# Designing a minibinder against a Lachnospiraceae HTH protein

A tryptophan sits on a strand at one side of our binding site, a large aromatic ring among many lysines and arginines. It belongs to our target, a helix-turn-helix (HTH) domain-containing protein from Lachnospiraceae.

Target sequence: MLGGITPKANKKERAKQLIYELAETNSVVKSEDIVNLAEEKGISKRTLENAKKELGIKGKRIGESWYWKLDEIVKP

Starting binder, a helical minibinder of 84 residues: SKSLEEIYEELENRRFHTDVALEEYLDDDEIDELVKLAAAGKAKKAAKLAKKYNPKNAKEIVQLITKVVALERLIEEVKKLIAQ

Co-folded model of the target and the binder:
């Protein structure tokens, strides 16, 4: 957290930071797991999905579950 | 003919653009509350709250919230079909 700027003012940016952190060690993650983690951090599913869209992340079905492909996102 | 995955992406694009339109009028917490009320079938409560949050744009907000709820329902149905 940078001094003088609070994460509370920009939940979508906090959602992007969460996604970037996951992408450091994961190329594909289960959609359900990301949603649950975000909600634990006070980030609604709606806000997380908007962050996903802004980052150009694609979902894909693998078996009976939905996954997010994190391997092509560009961290600023 | 479009695949289910293509339909899913088109619906998700429409949902996203509707949320962008809402963000011109409301913050995230306000949108979340209105969507929750409208999804629960509490349309009159949602309309009153929209007018409280942003009286100038309340009618457009209600239209956009109704559209988001409908799109979310369609997206969930398509996801179920893909999972079959």
């Amino acid at each position: 957290m940078l001094g003088g700027i609070t994460p509370k003012a920009n939940k979508k940016e906090r959602a992007k930071q969460l996604i970037y952190e996951l992408a450091e060690t994961n190329s594909v993650v289960k959609s359900e797991d990301i949603v649950n983690l975000a909600e634990e951090k006070g980030i609604s599913k709606r806000t997380l999905e908007n962050a996903k869209k802004e980052l150009g992340i694609k979902g894909k079905r693998i078996g009976e579950s939905w996954y997010w492909k994190l391997d092509e996102i560009v961290k600023p | 003919s479009k695949s289910l995955e293509e339909i899913y992406e088109e619906l998700e694009n429409r949902r996203f653009h509707t949320d962008v339109a809402l963000e011109e009028y409301l913050d995230d917490d306000e949108i979340d509350e209105l969507v929750k009320l409208a999804a629960a079938g509490k349309a009159k409560k949602a309309a009153k709250l929209a007018k409280k949050y942003n009286p100038k744009n309340a009618k457009e907000i209600v239209q956009l919230i109704t559209k988001v709820v409908a799109l979310e329902r369609l997206i969930e149905e398509v996801k179920k079909l893909i999972a079959q």

Every structure and outcome here is computed rather than measured, so real binding may differ. Each mutant carries substitutions in the binder and is compared with the reference, the best design so far.

## Glu12 to Lys, Glu23 to Ser, Asp32 to Glu

Problem: Do glutamate 12 to lysine, glutamate 23 to serine and aspartate 32 to glutamate make a stronger or weaker candidate?

Solution: Much weaker, the prediction says, with no reliable placement on the target. In the reference, Glu12 lies near the target's like-charged Glu49, Glu23 pairs with its Lys12, and Asp32 bonds to its Ser44 and Arg46. Disturbing those last pairings may outweigh any relief from repulsion.

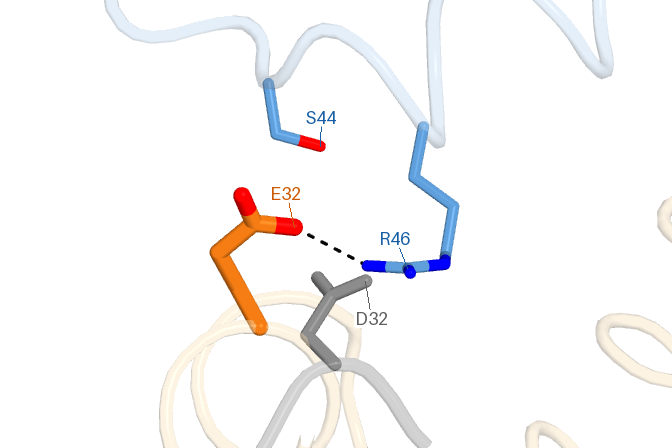
Aspartate 32 to glutamate, with the old side chain gray, the new one orange, and the target's Ser44 and Arg46 blue. Each close-up shows one of several predicted models, with close polar atoms joined by dashes; the description keeps to bonds found in a majority of the models.

## Glu9 to Tyr, Asp32 to Gln

Problem: Do glutamate 9 to tyrosine and aspartate 32 to glutamine improve, impair or maintain predicted binding?

Solution: They likely impair it. Position 9, on the first helix, only brushes the target either way. On the second helix, neutral Gln32 loses the salt bridge to the target's Arg46 and the hydrogen bond to Ser44. That plausibly costs more than new contacts with the target's Lys8 repay.

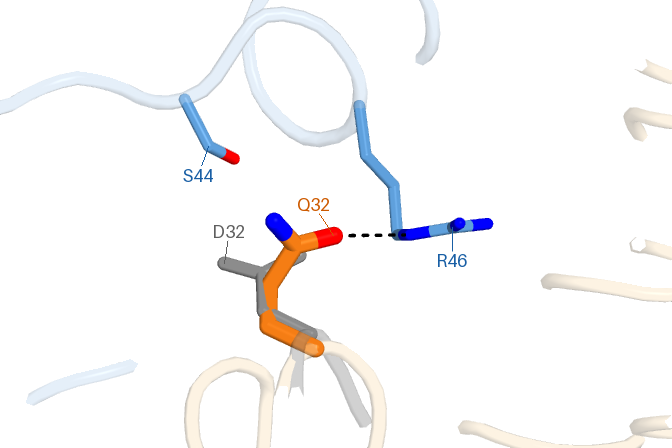
Aspartate 32 to glutamine, beside the target's Ser44 and Arg46.

## Asp19 to Arg, Ala83 to Gln

Problem: With aspartate 19 to arginine and alanine 83 to glutamine, how does predicted affinity compare?

Solution: It falls far short, and the binding arrangement becomes uncertain. Ala83 only grazes the target's Arg61, but Asp19 forms a salt bridge with its Arg46 and a hydrogen bond with its Asn50. Facing arginine with arginine is the likelier culprit.

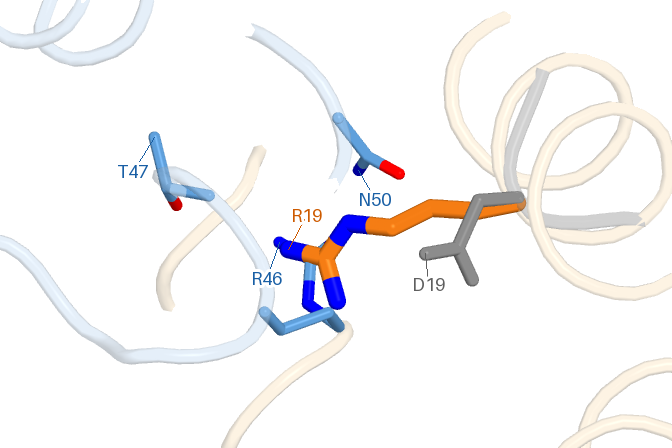
Aspartate 19 to arginine, overlaid on the reference pose near the target's Arg46, Thr47 and Asn50.

## Glu24 to Gln

Problem: How would you rate glutamate 24 to glutamine?

Solution: Neutral, the prediction suggests. Neither side chain keeps a contact with the target, so this first-helix charge seems dispensable. A backbone hydrogen bond appears between the binder's Ala83 and the target's Arg61, without evident benefit. We keep the starting design.

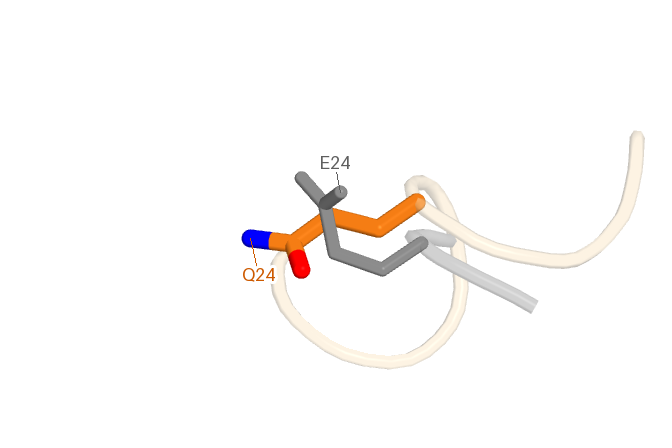
Glutamate 24 to glutamine, with no target residue near enough to draw.

## Ile82 to Met

Problem: Does isoleucine 82 to methionine send predicted binding up, down or nowhere?

Solution: It stays flat. Both residues, near the end of the fourth helix, rest against the target's Trp66, and Met82 adds a backbone hydrogen bond to Arg61. Either hydrophobic side chain apparently serves the ring. Ile82 stays.

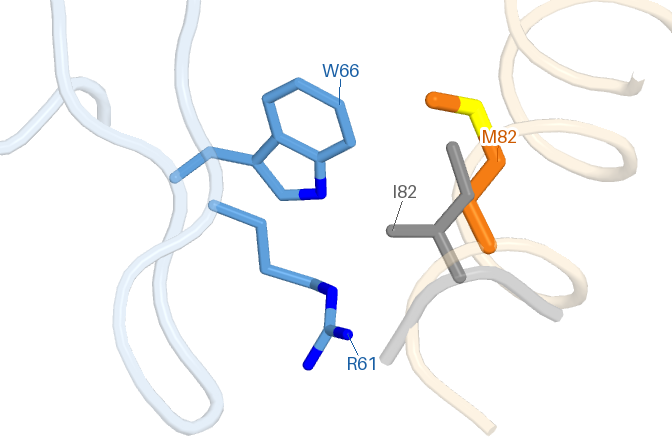
Isoleucine 82 to methionine, beside the target's Arg61 and Trp66.

## Tyr8 to Phe

Problem: Does tyrosine 8 to phenylalanine give a stronger or weaker candidate?

Solution: Neither; it is predicted to be equivalent. Tyr8, on the first helix, leans on the target's Trp66, whereas Phe8, lacking the hydroxyl, holds no lasting contact. Tyrosine's packing may therefore contribute little. The reference stands.

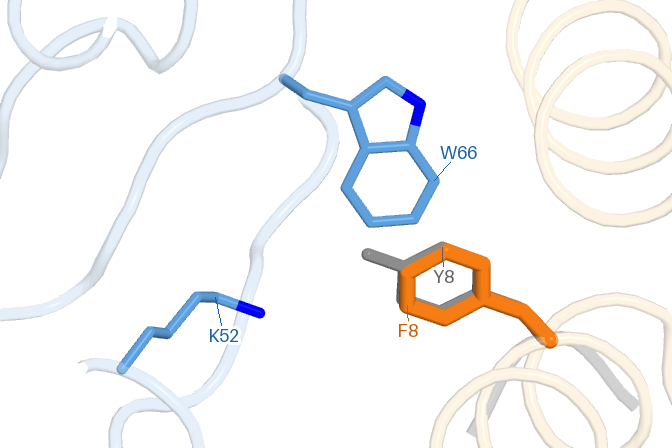
Tyrosine 8 to phenylalanine, with the target's Lys52 and Trp66.

## Tyr8 to Glu, Glu9 to Asp, Glu12 to Arg

Problem: What should we expect from tyrosine 8 to glutamate, glutamate 9 to aspartate and glutamate 12 to arginine?

Solution: Predicted binding is severely impaired, and no dependable complex emerges. A charge replaces the ring beside the target's Trp66, the acid near its Lys53 and Lys58 shortens, and position 12 turns positive. Both mutants with a basic residue 12 fare badly despite the target's nearby Glu49, though neither isolates that substitution.

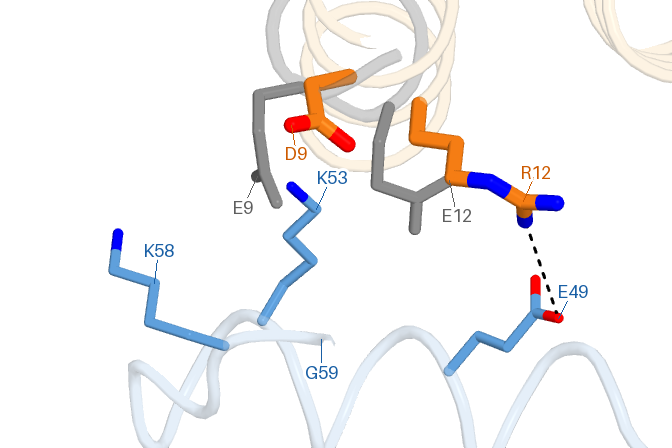
Glutamate 12 to arginine and glutamate 9 to aspartate, with the target's Glu49, Lys53, Lys58 and Gly59.

## Asp28 to Gln, Asp32 to Gln

Problem: How does a mutant with aspartate 28 to glutamine and aspartate 32 to glutamine compare?

Solution: Its computed affinity falls far below the reference's, and its position on the target is unresolved. Both second-helix aspartates form salt bridges with the target's Arg46. Glutamine can hydrogen-bond but cannot balance a positive charge, which probably matters here.

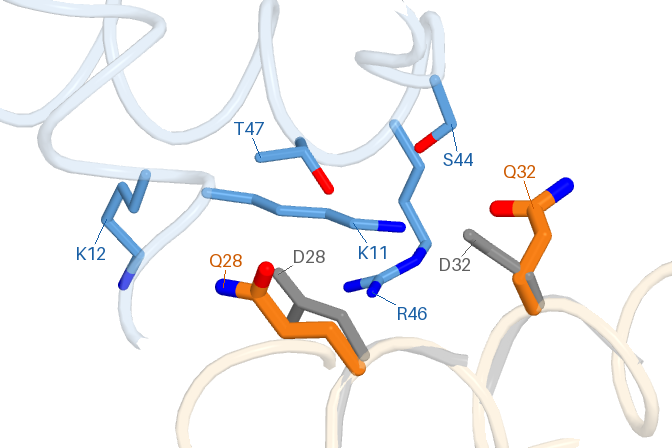
Aspartate 28 to glutamine and aspartate 32 to glutamine, overlaid on the reference pose near the target's Lys11, Lys12, Ser44 and Arg46.

## Ala83 to Leu

Problem: What rating does alanine 83 to leucine deserve?

Solution: Highly beneficial, by prediction. At the tip of the fourth helix, alanine scarcely reaches the target's Arg61, while leucine settles against both Arg61 and Ser65. The larger side chain likely buries more of this strand surface, including arginine's hydrocarbon stem. This mutant becomes the reference.

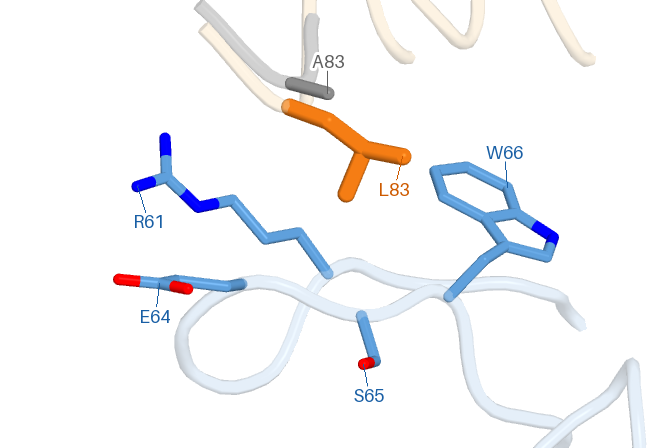
Alanine 83 to leucine, with the target's Arg61, Glu64, Ser65 and Trp66.

## Val68 to Ser

Problem: Up, down or flat for valine 68 to serine?

Solution: Modelled binding is flat. This fourth-helix position has no sustained target contact as either residue, so making it polar presumably leaves the interface alone. The reference is unchanged.

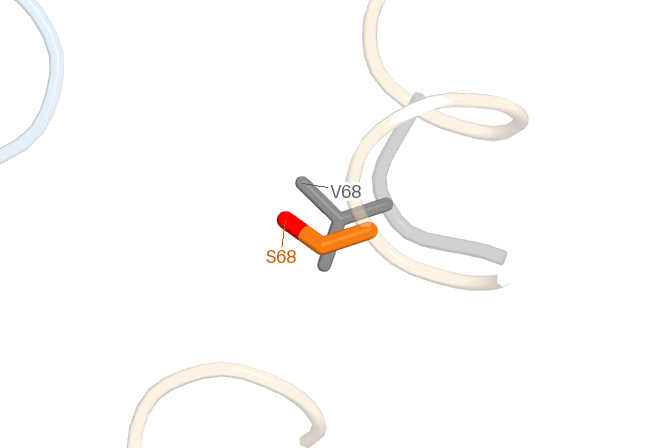
Valine 68 to serine, with no target residue within drawing range.

## Val20 to Met, Lys36 to Arg, Val68 to Ser

Problem: Is the candidate stronger or weaker with valine 20 to methionine, lysine 36 to arginine and valine 68 to serine?

Solution: Stronger, as modelled. Met20 reaches from the first helix to the target's Asn50, which valine does not, while positions 36 and 68 remain out of contact. The binder's Leu83 also gains the target's Trp66, and its Glu9 loses a salt bridge to Lys53. Methionine's reach is a plausible cause, though it is not tested alone. All three substitutions carry forward.

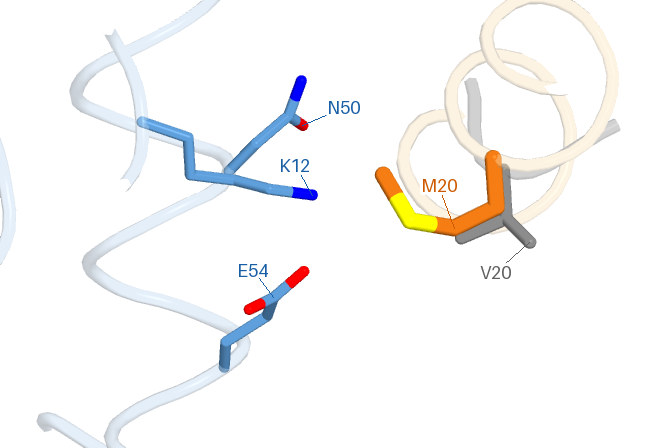
Valine 20 to methionine, with the target's Lys12, Asn50 and Glu54.

## Tyr8 to Leu, Glu72 to Met

Problem: Do tyrosine 8 to leucine and glutamate 72 to methionine improve, impair or maintain predicted binding?

Solution: They likely improve it. In the current reference Tyr8 merely skims the target's Lys52, whereas Leu8 lies against Trp66. Met72, on the fourth helix, gives up a salt bridge to the target's Lys45. Elsewhere, the binder's Glu12 no longer crowds the target's Glu49, while Asp19 and Asp28 lose some contact. Better packing and less repulsion may outweigh the losses. Both substitutions enter the reference.

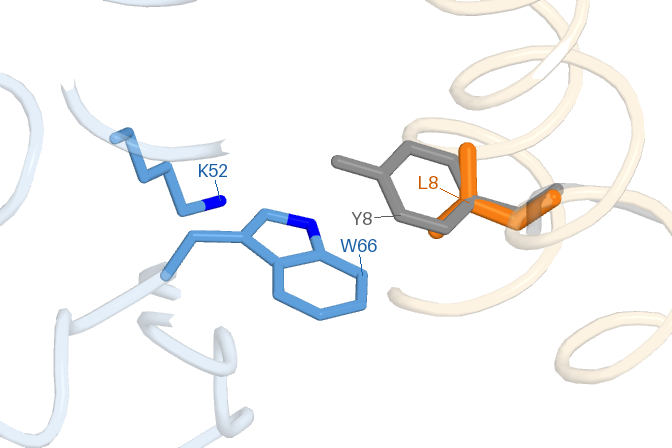
Tyrosine 8 to leucine, with the target's Lys52 and Trp66.

## Phe16 to Leu, Glu76 to Ala

Problem: Where do phenylalanine 16 to leucine and glutamate 76 to alanine leave predicted affinity?

Solution: Far short of the reference. Phe16 spreads across the target's Asn50, Lys53 and Glu54, but the smaller leucine retains only Lys53. Ala76 cannot form glutamate's salt bridge with the target's Lys45. The binder's Met20 also leaves Asn50, and its Glu23 switches from the target's Lys12 to Arg46. Either substitution could drive the loss.

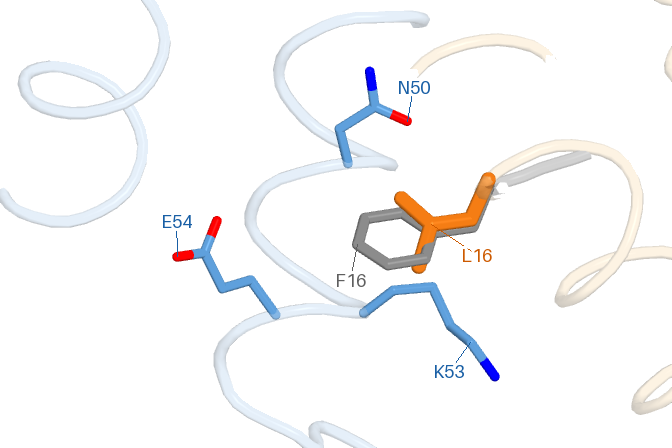
Phenylalanine 16 to leucine, with the target's Asn50, Lys53 and Glu54.

## Glu24 to Lys, Tyr25 to Phe

Problem: How would you rate glutamate 24 to lysine with tyrosine 25 to phenylalanine?

Solution: Most likely neutral for predicted binding. Glu24 now has a backbone hydrogen bond to the target's Lys8, which Tyr25 lightly touches. Both contacts vanish, while the binder's Asp19 regains packing against the target's Asn50. Even a charge reversal seems tolerated at this edge. We retain the reference.

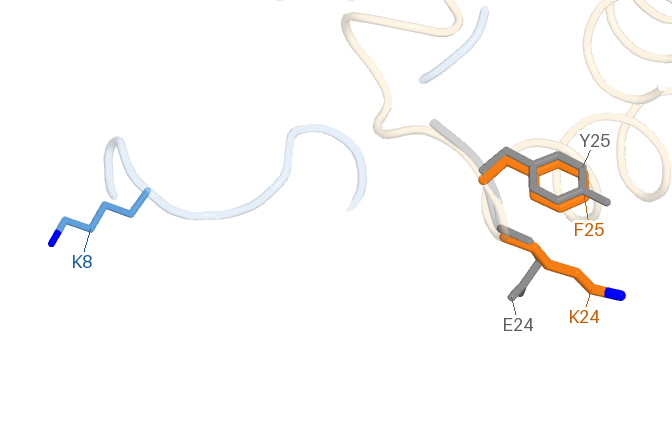
Glutamate 24 to lysine and tyrosine 25 to phenylalanine, near the target's Lys8.

## Glu24 to Asp, Tyr25 to Ile

Problem: Which way does binding move with glutamate 24 to aspartate and tyrosine 25 to isoleucine?

Solution: The prediction is flat. The same contacts with the target's Lys8 disappear, suggesting that they carry little weight and that position 25 needs no ring. Neither substitution is kept.

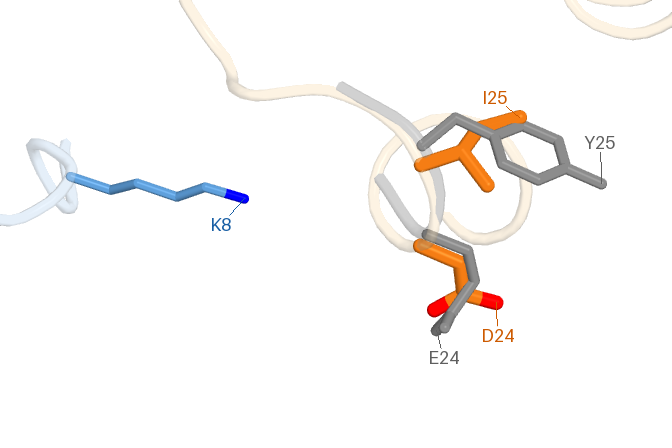
Glutamate 24 to aspartate and tyrosine 25 to isoleucine, near the target's Lys8.

## Arg15 to Ser, Asp32 to Thr

Problem: Do arginine 15 to serine and aspartate 32 to threonine give a stronger or weaker candidate?

Solution: Far weaker, it is predicted, with no trustworthy binding geometry. Serine is probably too short to keep Arg15's hydrogen bond to the target's Asn50, and threonine lacks the charge that Asp32 offers its Arg46. The two effects cannot be separated, and the reference stays.

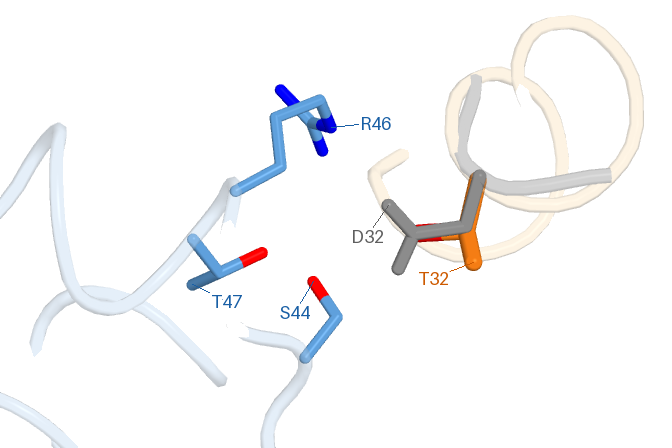
Aspartate 32 to threonine, overlaid on the reference pose near the target's Ser44, Arg46 and Thr47.

## What this target wants from a binder

The best design carries Leu8, Met20, Arg36, Ser68, Met72 and Leu83. It is predicted to bind far better than the start, with a confidently modelled interface.

Final sequence: SKSLEEILEELENRRFHTDMALEEYLDDDEIDELVRLAAAGKAKKAAKLAKKYNPKNAKEIVQLITKSVALMRLIEEVKKLILQ

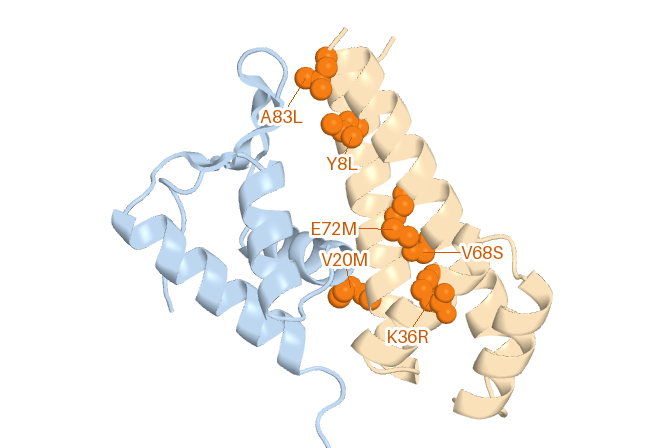
The final complex, with the target pale blue, the binder pale orange, and side chains that differ from the start as orange spheres.

The predictions favor short acids around the target's Arg46, supplied by the binder's Asp19, Asp28 and Asp32. Every mutant altering one fares worse, even with glutamate at 32, although each also carries another substitution. Further out, the binder's Glu9, Glu23, Asp29 and Glu76 pair with target lysines.

They also favor hydrocarbon around the target's Trp66 and neighboring strand surface, from the binder's Leu8, Lys79's stem, Ile82 and Leu83. Leucine at 83 is the only gain traced to a single substitution. Along the target helix bearing Asn50, the favored binder offers a broad ring at 16, a long hydrophobic side chain at 20, and hydrogen bonds from Asn13 and Arg15.

Binder positions 24, 25 and 68 appear tolerant. The predictions argue against neutralizing or reversing the acids facing Arg46 and, more tentatively, against charge at 8, a basic residue at 12, or shrinking Phe16 and Glu76 together.